The starting design is a nanobody of 114 residues set against a metallophosphoesterase from Pseudomonadota, possibly a single domain of the enzyme.

Target sequence: MQDAVRRVEAPGPVAVIGDIHGEAGLLARLLERLPEDALVVCVGDLGDRGPDTRGVLDRLIERGAVGVLGNHDLWLRDWAVGRGFDRMALTPSMGGVTTLQSYGVKPGDIEAQAPRVPEHHRRWLAALPVALDLVVAGQPWWVIHAGVPLHVRFPPGIELAELVPWLAREAPEALLWPKTPPDMMIPVDRPVIMGHQPQPRPLDLGHLIAVDTGSGRGGALSALLLPERRFLTIR

Starting nanobody: DVQLQESGGGLVQAGGSLRLSCAASGSIDSFNLMGWWRQAPGKEREFVARISIVGITKLADSVKGRFTISIDSAENTLALQMNRLKPEDTAVYYCFANRNAQYWGQGTQVTVSS

Numbering runs sequentially along each chain, not by an antibody scheme. All structures and binding effects here are model predictions, and experiments might show something different.

The nanobody's CDR3 lies along a target strand, where Asn100 and Gln102 form backbone hydrogen bonds with the target's Glu9. From CDR1, Asn32 and Leu33 rest against the target's Gly64 and Arg63, at the end of a helix. In CDR2, Ser52 and Ile56 meet the target's Glu62, Val54 reaches its His120, and Arg50 and Lys58 form salt bridges with its Glu36. The framework aromatics Trp37, Phe47 and Trp104 cover the target loop holding Glu36 and Asp37.

## Leu33 to glycine

The L33G mutation has a strongly negative predicted effect. The nanobody's Leu33 lies against the target's Arg63, and with glycine there the complex cannot be placed reliably. Removing the side chain probably takes away useful nonpolar contact and may loosen CDR1.

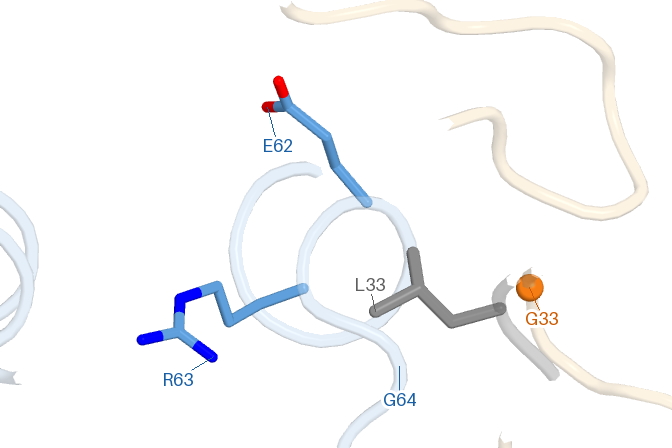
L33G laid onto the earlier pose beside target residues Glu62, Arg63 and Gly64, with the old side chain gray, the new residue orange and the target blue. In every panel, a dashed line is a polar contact in that particular model; only those that persist from model to model count as bonds in the text.

## Leu33 to tryptophan

With L33W, predicted binding is much weaker. Leucine's contact with the target's Arg63 gives way to an uncertain pose. Tryptophan can stack against arginine, but its broad, rigid ring may not fit the space leucine occupies.

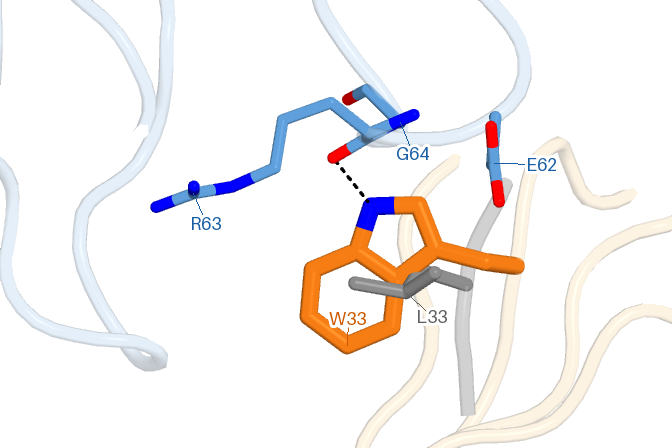
L33W beside the target's Glu62, Arg63 and Gly64.

## Ala101 to leucine

The A101L design underperforms badly in silico. The nanobody's Ala101 touches the target's Glu9, whereas the leucine design has no dependable binding mode. A branched, nonpolar group may be a poor neighbor for a carboxylate that needs water or a polar partner.

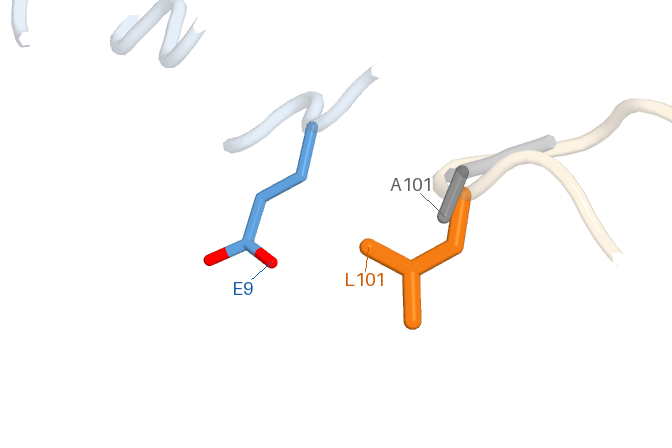
A101L next to the target's Glu9.

## Asn32 to methionine

Predicted binding falls sharply with N32M. Asn32 of CDR1 sits against the target's Gly64, and the mutation leaves the nanobody's placement in doubt. Methionine is longer and lacks the amide's hydrogen-bonding groups, and either difference could matter so close to the target backbone.

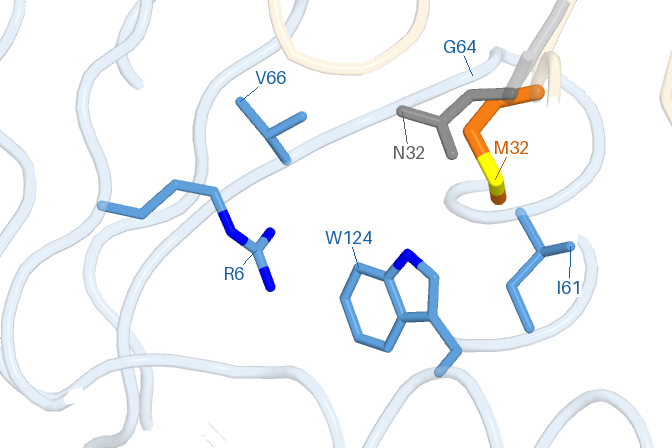
N32M among the target's Arg6, Ile61, Gly64, Val66 and Trp124.

## Leu33 to valine

For L33V, the predicted effect is strongly negative. No reliable pose emerges to compare with leucine's contact on the target's Arg63. Valine is also nonpolar, but shorter and branched nearer the backbone, which suggests that reach and shape count here.

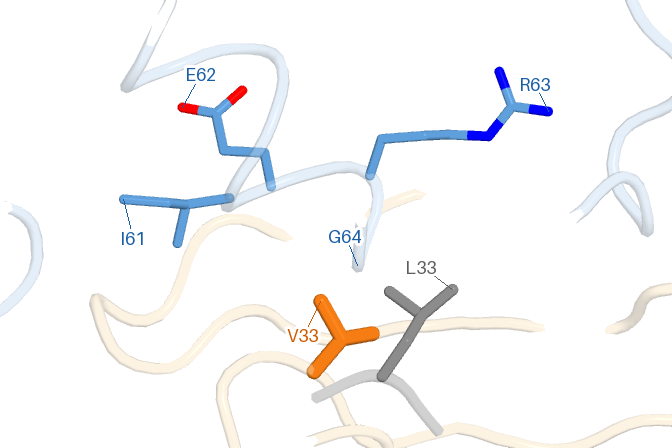
L33V near the target's Ile61, Glu62, Arg63 and Gly64.

## Arg50 to lysine

R50K makes predicted binding far weaker. The nanobody's Arg50 forms a salt bridge with the target's Glu36, despite the nearby positive charge of its Arg63. Lysine keeps the charge, yet the complex becomes uncertain. Arginine's longer reach and flat, multi-donor guanidinium group may be what this site needs.

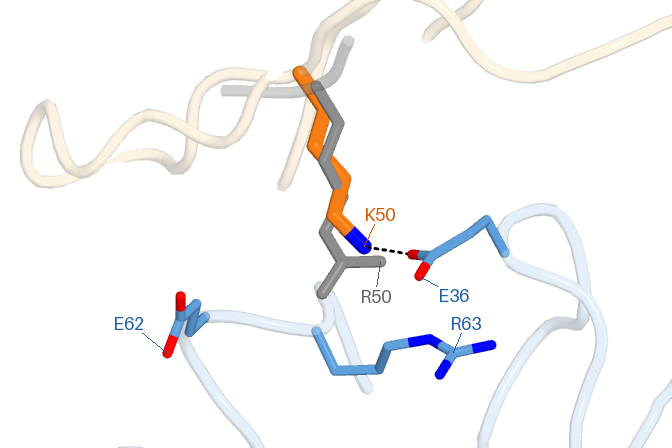
R50K with the target's Glu36, Glu62 and Arg63.

## Arg99 to glycine

The R99G design outperforms the starting nanobody in silico and becomes the working design. Arg99 of CDR3 only grazes the target's Arg6 and Val66, and glycine keeps just a faint contact with Arg6. These contacts explain little, though removing a positive charge near Arg6, or freeing the CDR3 backbone, could help.

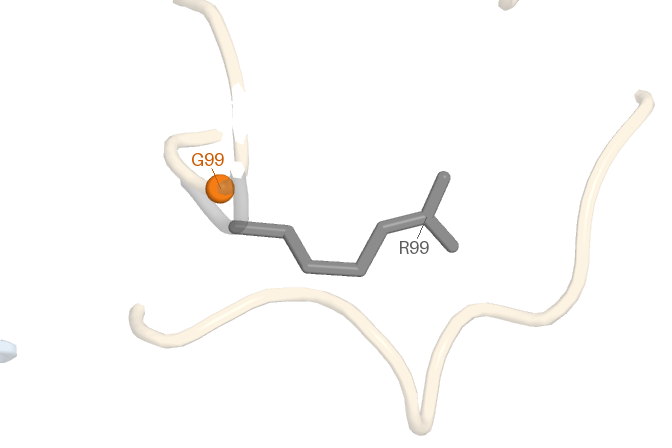
R99G, with no target residue close enough to be drawn.

## Gln102 to threonine

Q102T has a large negative predicted effect relative to the working design. The nanobody's Gln102 lies against the target's Ala10 and Pro11 and hydrogen-bonds to the backbone of its Asp37. The threonine design finds no trustworthy pose, perhaps because the shorter, branched side chain cannot span this gap.

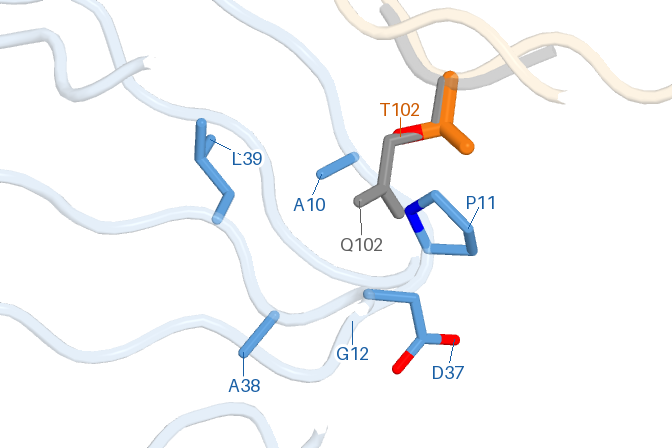
Q102T laid onto the earlier pose, near the target's Ala10, Pro11, Asp37 and Ala38.

## Leu33 to histidine

With L33H, the nanobody underperforms by a wide margin in silico. In the working design, Leu33 touches both Arg63 and Gly64 of the target, while histidine leaves the arrangement unresolved. A flat, polar ring appears to be a poor substitute for leucine's aliphatic surface.

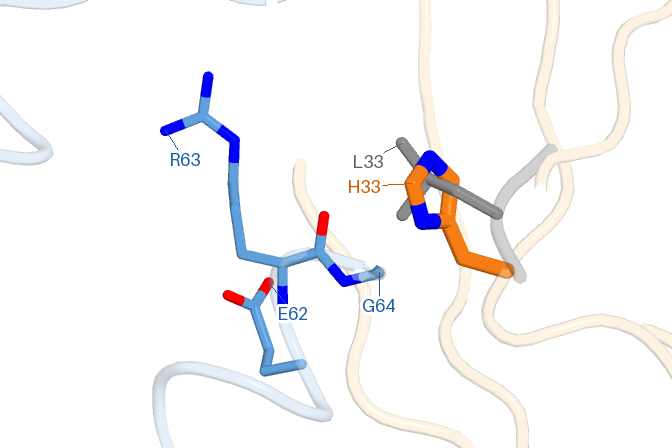
L33H beside the target's Glu62, Arg63 and Gly64.

## Ser52 to threonine

Predicted binding is much weaker after S52T. Ser52 of CDR2 sits against the target's Glu62, and the threonine design cannot be positioned with confidence. The mutation keeps the hydroxyl and adds only a methyl group, so space here may be tight.

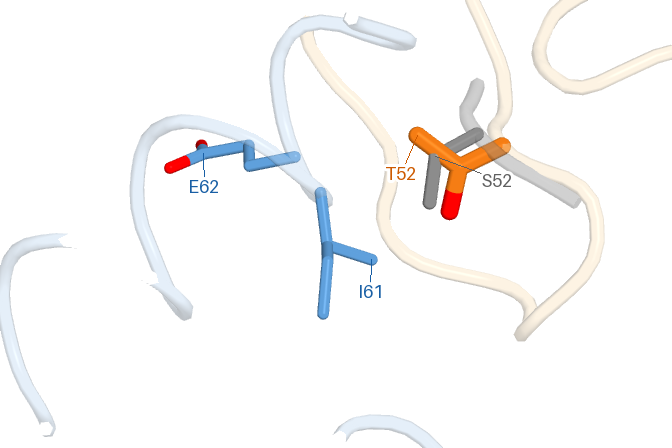
S52T next to the target's Ile61 and Glu62.

## Leu33 to arginine

The predicted effect of L33R is strongly negative. Leucine's contacts with the target's Arg63 and Gly64 are replaced by no well-defined interface. Repulsion from Arg63 could contribute, but uncharged replacements fare badly too, so the loss of leucine's particular fit is the more general explanation.

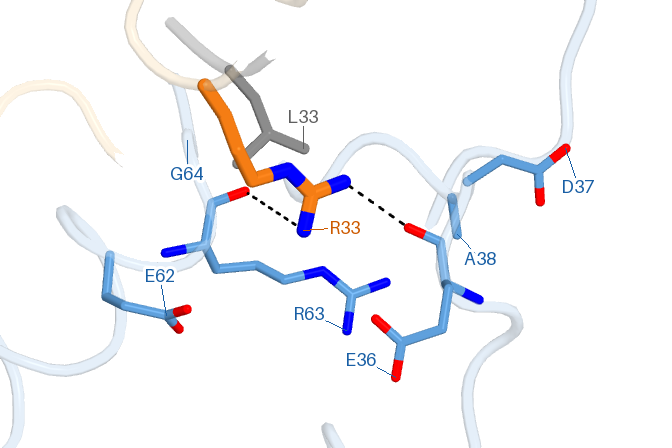
L33R near the target's Glu36, Asp37, Glu62, Arg63 and Gly64.

## Ala101 to lysine

A101K gives stronger predicted binding and joins R99G in the working design. By this stage the nanobody's Ala101 only brushes the target's Glu9, whereas lysine lies against it. No salt bridge is seen, but a flexible, positive side chain plausibly suits this acidic neighbor. The contrast with leucine, tried before R99G, suggests that added bulk is not enough.

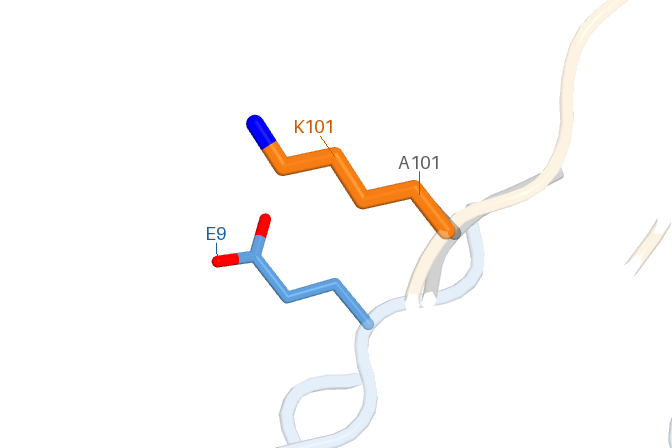
A101K next to the target's Glu9.

## Asn100 to tyrosine

The N100Y design underperforms the working design in silico. The nanobody's Asn100 hydrogen-bonds to the target's Arg6 and pairs backbone to backbone with its Glu9. Tyrosine exchanges these bonds for contact with the target's Arg6, Val8, Val66 and Leu132.

Elsewhere, the nanobody's Asn32 gains a hydrogen bond to the backbone of the target's Ala65, but Lys101 loses contact with Glu9 and Gln102 loses its bond to Asp37. The ring seems to gain nonpolar contact at the cost of shifting CDR3 along the strand.

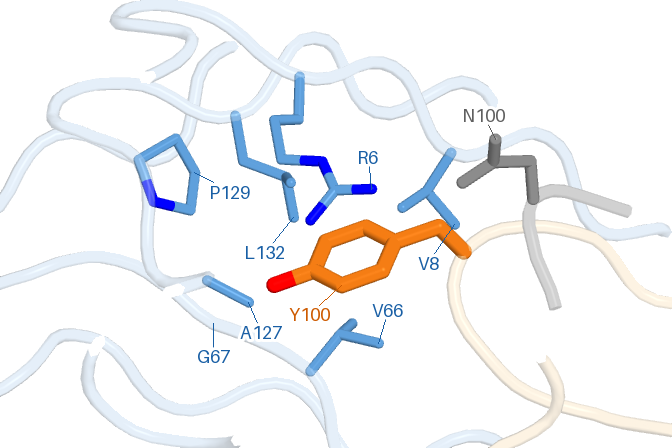
N100Y among the target's Arg6, Val8, Val66 and Leu132.

## Asn98 to arginine

N98R has a positive predicted effect and is carried into the working design. Asn98 of CDR3 has only marginal contact with the target's Leu39 and Gly64. Arginine lies against Leu39 and hydrogen-bonds to the backbone of the target's Asp37 and Ala38, whose carbonyls are natural partners for a guanidinium group.

These gains apparently outweigh the costs: Arg98 sits near the like-charged Arg63 of the target, and the nanobody's Gln102 gives up its contact with Ala10 and its bond to Asp37.

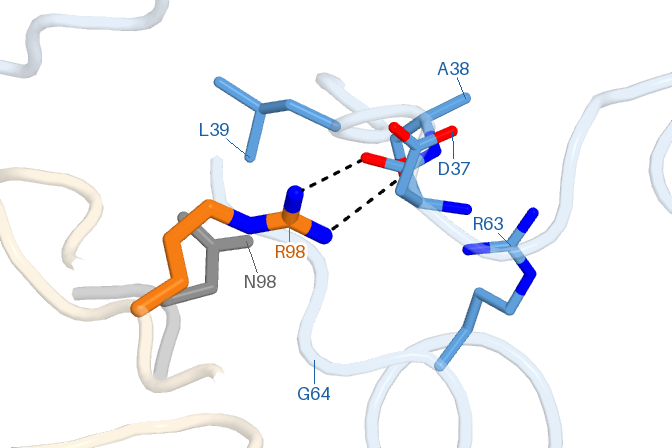
N98R with the target's Asp37, Ala38, Leu39, Arg63 and Gly64.

## Arg98 to lysine

With R98K, predicted binding drops steeply. The nanobody's Arg98 engages the target's Asp37, Ala38 and Leu39, but lysine yields no credible pose. Its amine may be unable to bridge the same backbone groups, while still bringing positive charge near the target's Arg63.

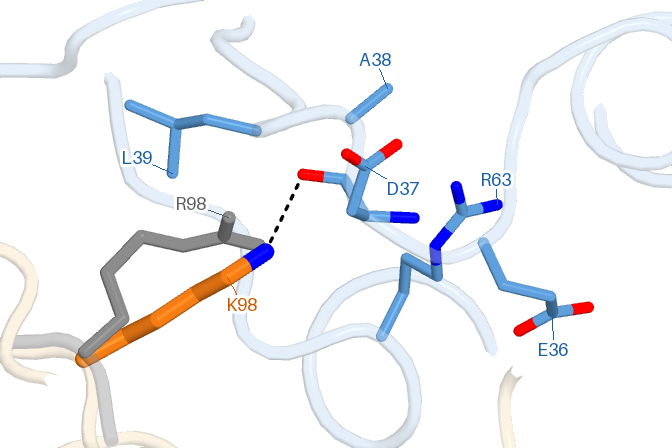
R98K near the target's Glu36, Asp37, Ala38, Leu39 and Arg63.

## The resulting design

The best design combines N98R, R99G and A101K, all in CDR3. Its predicted binding is far stronger than that of the starting nanobody, and its interface is modelled with confidence.

Final nanobody: DVQLQESGGGLVQAGGSLRLSCAASGSIDSFNLMGWWRQAPGKEREFVARISIVGITKLADSVKGRFTISIDSAENTLALQMNRLKPEDTAVYYCFARGNKQYWGQGTQVTVSS

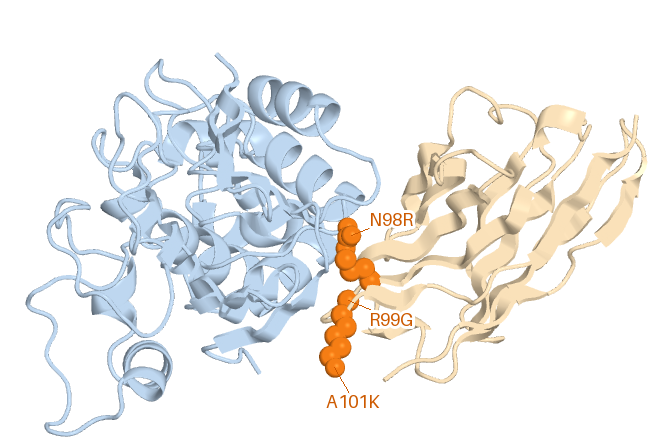
The whole final complex, with the target pale blue, the nanobody pale orange and the side chains that differ from the start as orange spheres.

## What the target asks of a binder

The predictions favor arginine at nanobody positions 50 and 98. In the final complex, Arg50 forms salt bridges with the target's Glu36 and Glu62, while Arg98 binds the backbone of its Asp37 and Ala38. Along the target strand, they favor Asn100 for hydrogen bonds to Arg6 and Glu9, lysine at 101 beside Glu9, glutamine at 102 against Pro11, and glycine over arginine at 99.

Around the target's Glu62 to Gly64, the preferred side chains are a small polar Asn32, an aliphatic Leu33 and a compact Ser52. The nanobody's Trp37, Phe47, Val54, Ile56 and Lys58 also carry the interface, though their alternatives are untested.

The predictions disfavor lysine in place of either interface arginine, every tested replacement of Leu33, threonine at 52 or 102, and larger hydrophobic groups at 32, 100 or 101. The computed gains come from CDR3 positions that touch the target only lightly when mutated, with the established close contacts largely left in place.